Interviewer: The target is a nucleotidyltransferase domain-containing protein from Flavobacterium, possibly just one domain of it. Its sequence is: MKNFEIYTKWISDNINSENFLLAFVFGSVVRNVENPNDCDLLLVTKLQTNSDLWKLMRMENEVLKQKFYTNFELELSIQLLSEEEFSEDLSFIKLTLKSPKILLINKLNIK

The starting binder is a nanobody: DVQLVESGGGLVQPGGSLRLSCAASESTLSKYYNAWYRQGPGEQRELVAVIGRYGNLYYADSVKGRFTISRDNAKNMVYLLMSNLRPEDTAVYYCNRLGSTPWGQGTQVTVSS

Predicted structure:
């Protein structure tokens, strides 16, 4: 039984797939590290950065993190990107995309 | 596919109030962001209010303090309570899940003396 599957299933059931273009889990949880420090989640949305709507989504993510911790006693670390930010050639994004990951939402058809 | 149906519009005098209703065809409103938009004559559709999955709220600056979005999960309804209405609030109002659902016919609100 794979430990990360309980995390990824919970996240899939608790995020709004209609408003995200991409969602995946990466980092130590995916590498099956025996005692991961956190669960890393990347989210890409079509919403513009620095808007009040962006702030609403960040507040919603804080509640998601609290609920995850209550269920698993593990921190959920969330990176929220706009589509524009995701398309930028940033080293963090490039390294994360090359790493093992579990795709939850893939409207951008990444590999 | 979910269908969202708007109702509750009408003719009202400036300073008046209306409550718009949005009925969903399925009982999973709490899983989604729910939003109201409006489109005035000759204008582009604009976002008015959002209620997030966990109840966090957004309002456009033009309606802050006058409009209230709410949700009743048991009745599968989203509401927009509009108070202190102004002629510039005249528009067709639509509910949607932040642009991710088909647009309904909307409900007309007309604020006129």
């Amino acid at each position: 039984m794979k430990n990360f599957e309980i995390y990824t299933k919970w996240i899939s059931d608790n995020i709004n797939s209609e408003n995200f273009l991409l969602a995946f889990v990466f980092g130590s949880v995916v590498r099956n590290v025996e005692n991961p420090n956190d669960c890393d989640l990347l989210l890409v949305t079509k919403l513009q950065t620095n808007s009040d709507l962006w702030k609403l989504m960040r507040m919603e993510n804080e509640v998601l993190k609290q609920k995850f911790y209550t269920n698993f006693e593990l921190e959920l670390s969330i990176q929220l990107l706009s589509e524009e930010e995701f398309s930028e050639d940033l080293s963090f994004i490039k390294l994360t995309l090359k790493s093992p990951k579990i795709l939850l939402i893939n409207k951008l058809n990444i590999k | 596919d979910v269908q969202l149906v708007e109702s509750g519009g009408g003719l009202v005098q400036p300073g008046g109030s209306l409550r718009l209703s949005c009925a969903a065809s399925e009982s999973t409103l709490s899983k989604y962001y729910n939003a109201w938009y409006r489109q005035g004559p000759g204008e582009q559709r604009e976002l008015v209010a959002v209620i997030g999955r966990y109840g966090n709220l957004y309002y456009a600056d033009s309606v802050k303090g006058r409009f209230t979005i709410s949700r009743d999960n048991a009745k599968n309804m989203v509401y927009l309570l509009m108070s202190n209405l102004r002629p510039e609030d005249t528009a067709v109002y639509y509910c949607n899940r932040l642009g991710s659902t088909p647009w309904g016919q909307g409900t007309q609100v007309t604020v006129s003396s």

Where does it sit?

Designer: On a mostly helical surface. Target L53, L56, M57, M59, V63 and L64 offer hydrophobic side chains around the acidic E60, while N14, N16, E18, N19 and D52 add polar contacts. The binder uses all three of its CDR loops, especially CDR2. Numbering runs sequentially along each chain, not by an antibody scheme. Every structure and outcome here is predicted, not measured.

Interviewer: What happens with the binder changes Y32F and L57E?

Designer: Y32 in CDR1 rests against target N16 and E18, and L57 in CDR2 grazes target L56. The mutant is inferior to the start by the score. F32 and E57 keep those contacts, so the contacts don't explain the loss.

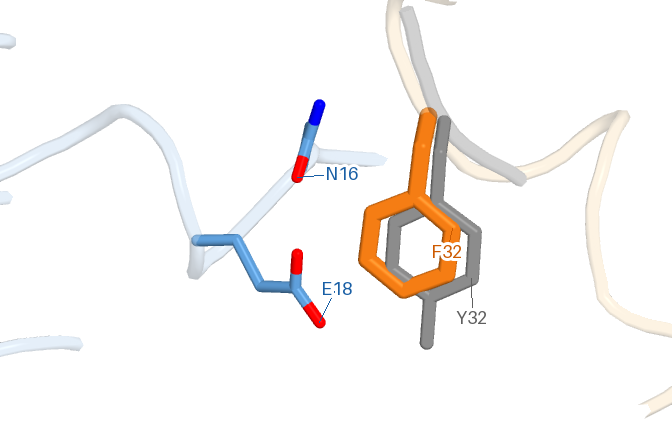
Y32F beside target N16 and E18, with the old side chain gray, the new one orange and target residues blue. Each close-up shows one of several predicted models, with close polar atoms joined by dashes; only those that persist from model to model count as bonds in the text.

Interviewer: And Y32R alone?

Designer: This replaces the ring lying against target N16 and E18, and it underperforms badly in silico. No reliable binding arrangement is predicted. Arginine could in principle pair with E18, but the position may need a flat ring more than a charge.

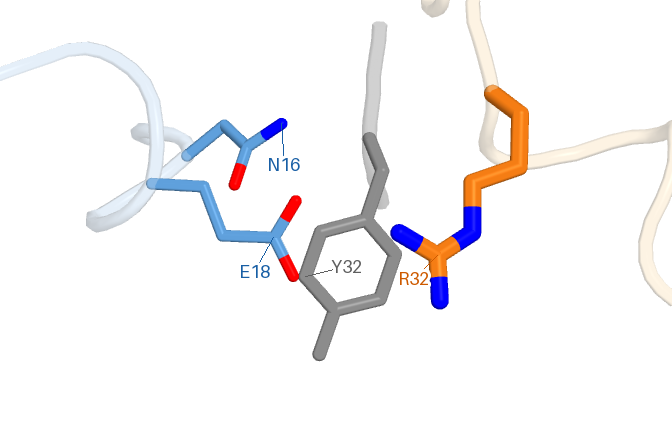
Y32R with target N16 and E18.

Interviewer: What about N56R and Y58R in CDR2?

Designer: Binder N56 touches target M59 and hydrogen-bonds to E60, while binder Y58 lies against target D52 and L53. The pair is computed to be highly unfavorable, and the binder's placement becomes uncertain. Despite the nearby acids, two charges may suit this partly hydrophobic surface poorly.

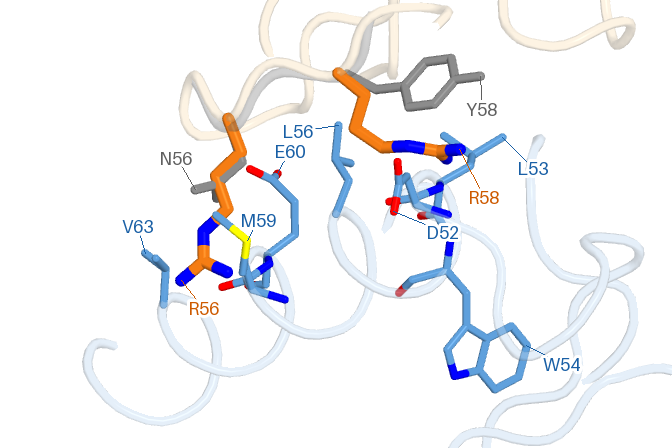
N56R and Y58R overlaid on the earlier pose, near target D52, L53, M59 and E60.

Interviewer: How do Y54K and L98F fare?

Designer: Y54 in CDR2 covers target E60, V63, L64 and K67 and hydrogen-bonds to the backbone of N14. L98 in CDR3 only brushes target N19 and L53. By the score, this mutant is far inferior. With no dependable model of the complex, I can only suspect the loss of tyrosine's broad contact; the pair doesn't separate the changes.

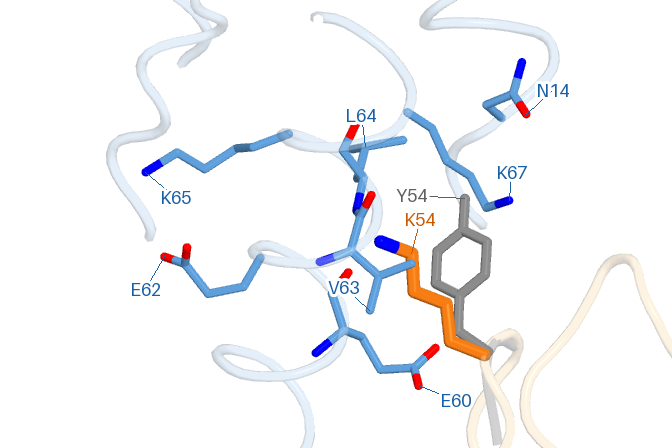
Y54K overlaid on the earlier pose, near target N14, E60, V63, L64 and K67.

Interviewer: Suppose Y32H comes with Y54R.

Designer: One tyrosine meets target N16 and E18, the other the helix bearing E60 and V63. Replacing both is computed to be strongly unfavorable, and no clear pose emerges. The more polar side chains probably reproduce the tyrosines' packing poorly, though either change could be responsible.

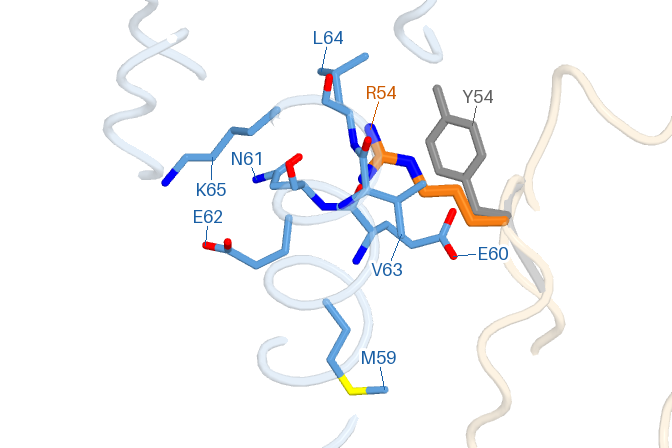
Y54R placed on the earlier pose, beside target E60, V63 and L64.

Interviewer: What do Y33N and V50W do?

Designer: Y33 in CDR1 contacts target L56, M57 and E60, and V50 in CDR2 contacts target L53 and L56. In silico, the mutant underperforms severely, with no trustworthy placement. Asparagine may leave hydrophobic surface uncovered, or tryptophan may overfill the valine's space.

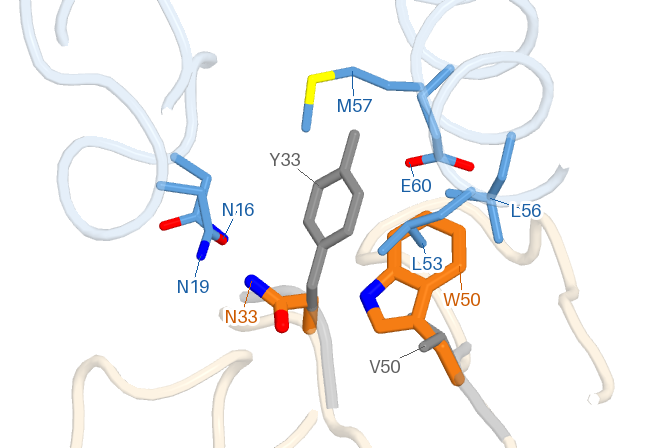
Y33N and V50W on the earlier pose, with target L53, L56, M57 and E60.

Interviewer: And Y54R with S100A?

Designer: Binder Y54 lies along the target helix, while S100 in CDR3 hydrogen-bonds to target E18. The result is far inferior by the score, and its contacts can't be assigned. Alanine lacks serine's hydroxyl and arginine lacks the ring, so two separate contacts may suffer.

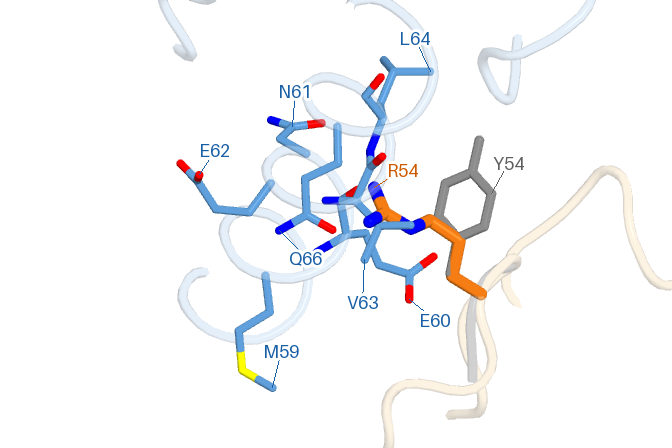
Y54R superimposed on the earlier pose, near target M59, E60, V63 and L64.

Interviewer: What about the CDR2 glycines, with G52Y and G55H?

Designer: Both lightly touch target E60, and G52 also grazes target L56. These changes are computed to be very unfavorable. The complex is left uncertain, but glycine permits tight turns and close approaches, which large side chains could obstruct.

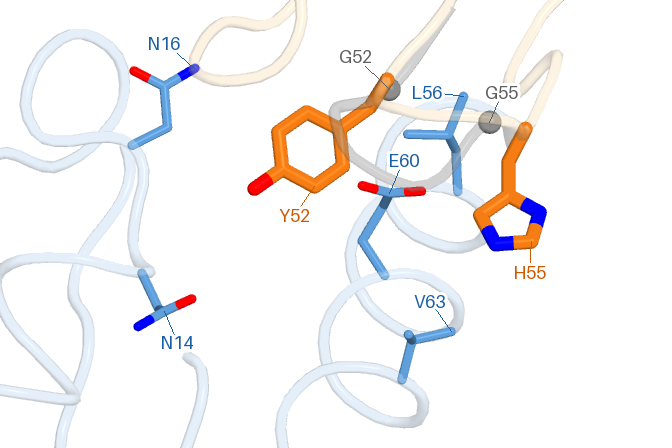
G52Y and G55H on the earlier pose, with target N14, L56, E60 and V63.

Interviewer: How does Y54H with S100T compare?

Designer: The tyrosine spans target E60, V63, L64 and K67, and the serine bonds to target E18. This mutant underperforms the start by a wide margin in silico and has no convincing pose. A ring and a hydroxyl both survive, so exact size or shape seems to matter at one position at least.

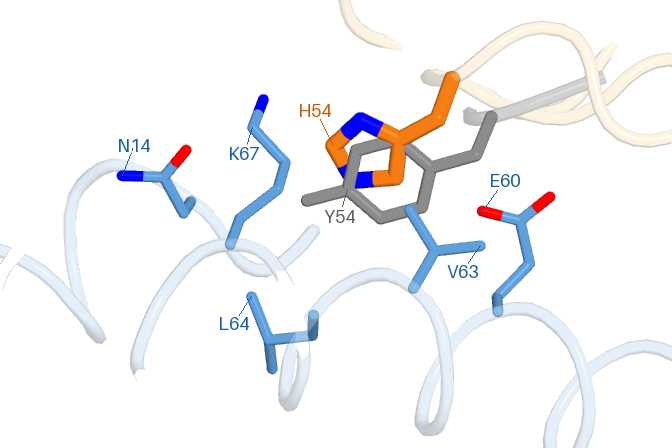
Y54H among target N14, E60, V63, L64 and K67.

Interviewer: And G52S with S100W?

Designer: Binder G52 skims target L56 and E60, and binder S100 has its bond to target E18. The score makes this pair far inferior, with no reliable geometry. Even serine may crowd the glycine's spot, or tryptophan may fit poorly beside the acid.

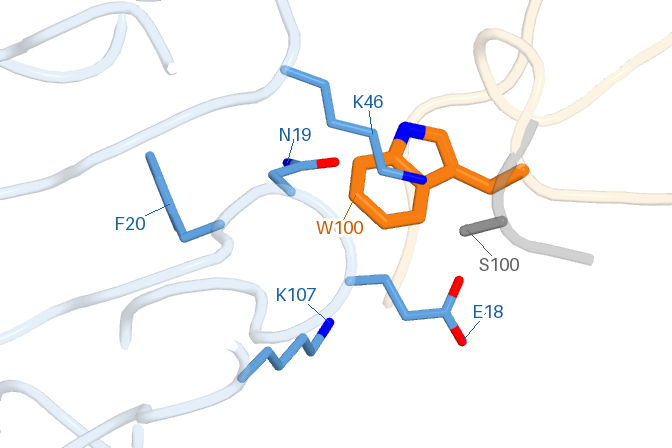
S100W near target E18, N19 and F20.

Interviewer: What comes of Y33R and T101R?

Designer: Binder Y33 sits over target L56, M57 and E60, whereas T101 in CDR3 hardly reaches target E18. The combination is computed to be strongly unfavorable, so the start remains the best design so far. No firm pose is predicted; complementary charge probably can't replace a ring against leucine and methionine.

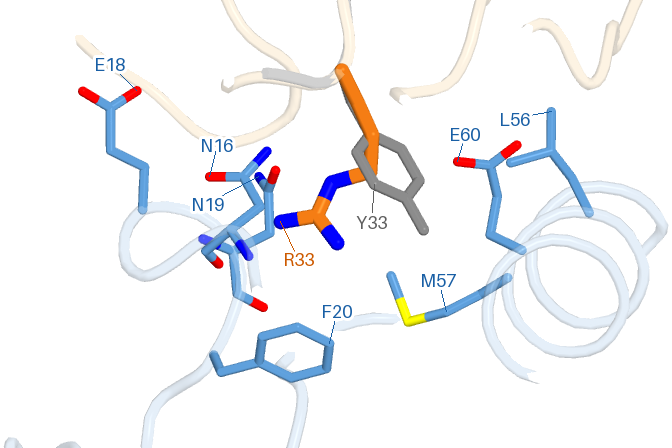
Y33R overlaid on the earlier pose, with target N19, L56, M57 and E60.

Interviewer: What about L98F by itself?

Designer: The binder's leucine makes only glancing contact with target N19 and L53. The mutant outperforms the start in silico and becomes the best design so far. F98 settles against target L47 and L53, and its backbone hydrogen-bonds to N19. Elsewhere, binder G55 gains a backbone bond to target E60, and binder Y32 loses contact with target E18. The larger ring likely reaches a hydrophobic patch that leucine mostly misses. This also points to Y54K as the problem in the earlier pairing.

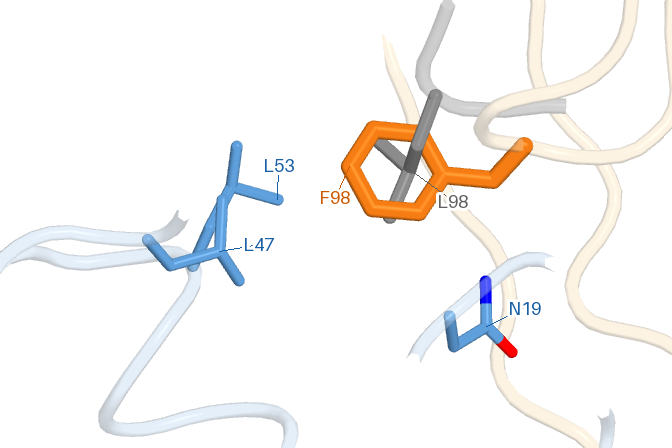
L98F with target N19, L47 and L53.

Interviewer: With F98 carried forward, what do Y58I and S100R do?

Designer: Binder Y58 leans on target D52 and L53, and binder S100 still bonds to target E18. Against the best design so far, the mutant is far inferior by the score. Its placement is unresolved. Isoleucine may lack the ring's reach, or arginine may be too long for the serine's spot.

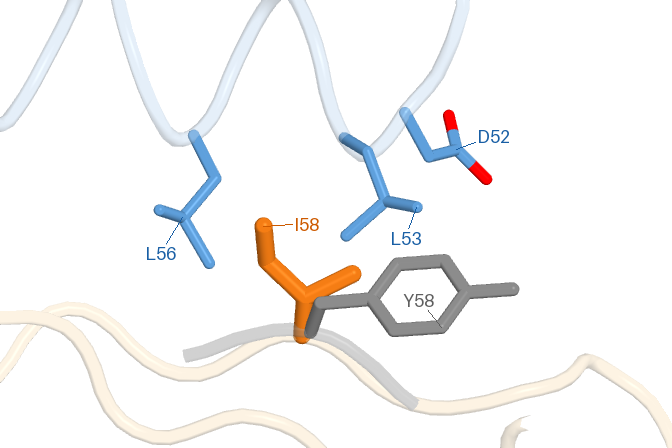
Y58I on the earlier pose, beside target D52, L53 and L56.

Interviewer: And G55W?

Designer: This glycine's backbone hydrogen-bonds to target E60. The change alone is computed to be highly unfavorable, leaving no credible pose. Tryptophan plausibly distorts or crowds the CDR2 turn that presents its backbone to the acid.

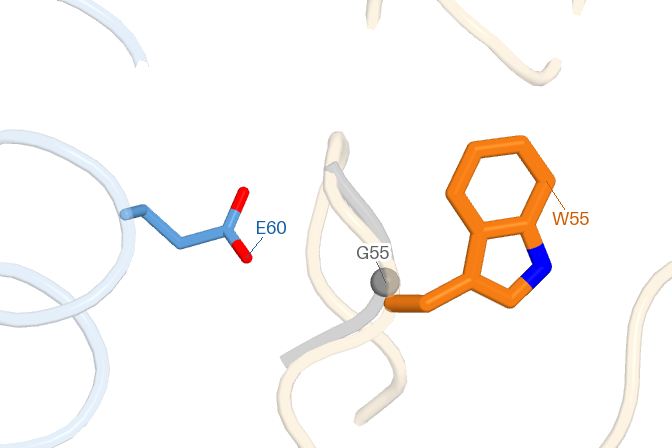
G55W next to target E60.

Interviewer: How does R53L fare?

Designer: R53 in CDR2 hydrogen-bonds to target N14 and the backbone of D13, and its own backbone bonds to target E60. The mutant underperforms heavily in silico. Leucine keeps only the E60 bond. Binder Y32 regains target E18, but binder G55 and F98 lose their backbone bonds, and framework K64 loses its salt bridge to target D52. Arginine's long polar side chain may help hold the whole binder in position.

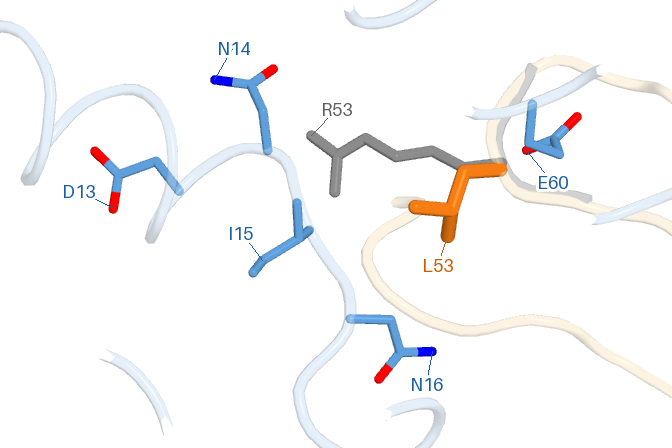
R53L with target D13, N14, I15, N16 and E60.

Interviewer: What about V50Y with Y54F?

Designer: Binder V50 touches target L53 and L56, and binder Y54 covers target E60, V63, L64 and K67. By the score, the pair is far inferior, and no dependable complex results. Bulk at binder position 50 is a plausible cause, as with V50W, but I can't exclude the missing hydroxyl at 54.

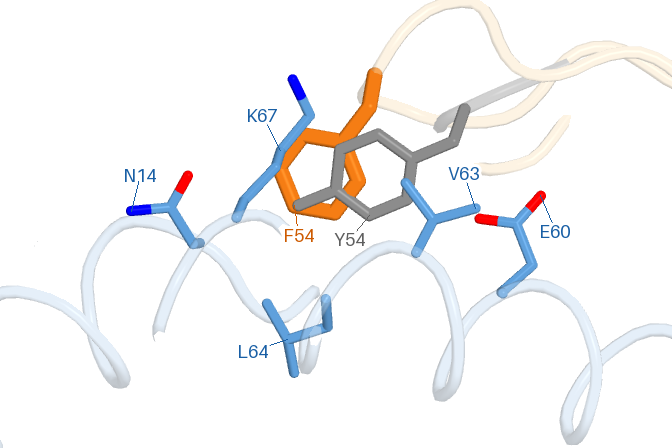
Y54F beside target N14, E60, V63, L64 and K67.

Interviewer: And Y33W with N56F?

Designer: In the best design so far, binder Y33 contacts target N19, L56 and E60, while binder N56 touches target M59 and hydrogen-bonds to E60. The pair is computed to be favorable, and both changes are kept. W33 adds target L47 and M57 and a hydrogen bond to E60. F56 spreads over target L56, M59, E60 and V63. Binder V50 loses target L56, and the bonds from binder R53 to target D13 and binder F98 to target N19 disappear. Broader hydrophobic coverage probably outweighs those losses, though neither change can take the credit alone.

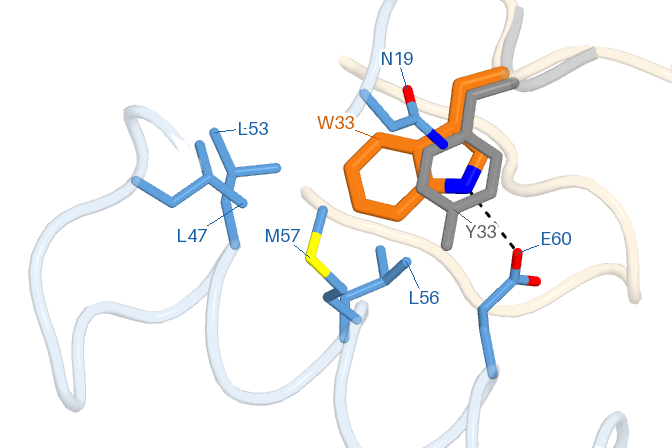
Y33W among target N19, L47, L53, L56, M57 and E60.

Interviewer: What happens on adding L29V and L57T?

Designer: L29 in CDR1 has no consistent target contact, and binder L57 just grazes target L56. This mutant is superior by the score, so both changes stay. V29 and T57 touch no more than their predecessors, although binder R53 regains its bond to the backbone of target D13. Direct contacts don't explain the gain; a subtle shift in the loops is possible.

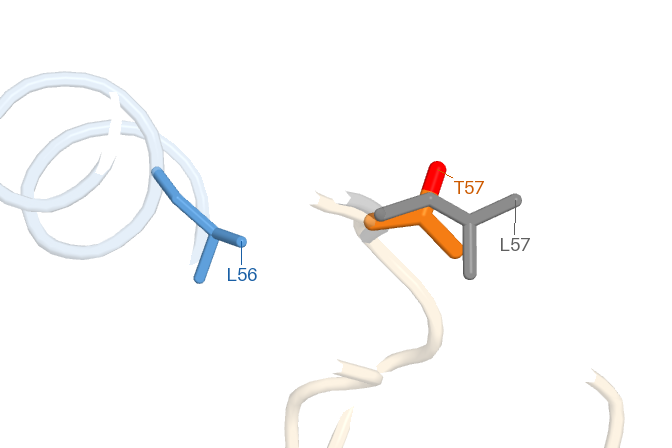
L57T near target L56.

Interviewer: Which design is best overall?

Designer: The one carrying L29V, Y33W, N56F, L57T and L98F. It far outperforms the start in silico, and its interface is predicted with confidence. Its sequence is: DVQLVESGGGLVQPGGSLRLSCAASESTVSKYWNAWYRQGPGEQRELVAVIGRYGFTYYADSVKGRFTISRDNAKNMVYLLMSNLRPEDTAVYYCNRFGSTPWGQGTQVTVSS

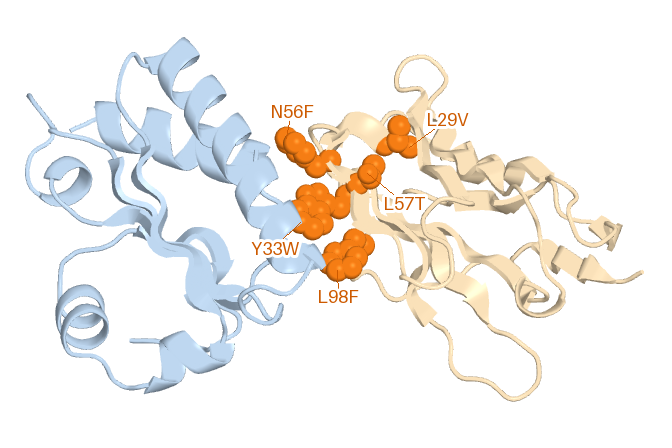
The whole final complex, with the target pale blue, the binder pale orange and side chains that differ from the start as orange spheres.

Interviewer: So what does this target want from a binder?

Designer: The predictions favor aromatic side chains across its hydrophobic surface. Binder F98 covers target L47 and L53, and is the only gain traced to a single change. Binder W33 and F56, favored as a pair, cover target L56, M57, M59 and V63. Binder Y54 extends the contact to target L64 and K67, and binder Y58 to target D52 and L53.

Polar contacts complete the modelled interface. The backbone of binder residues 53 to 56 hydrogen-bonds to target E60, and binder R53 reaches target D13 and N14. Binder K64 and R97 form salt bridges with target D52 and E18 respectively, though no mutant tests them.

The predictions also favor keeping binder Y32, R53 and G55, each supported by a single change, and, less certainly, small residues at 50 and 52. They argue against crowding the CDR2 turn or trading interface rings for arginine or lysine simply because the target has acids nearby.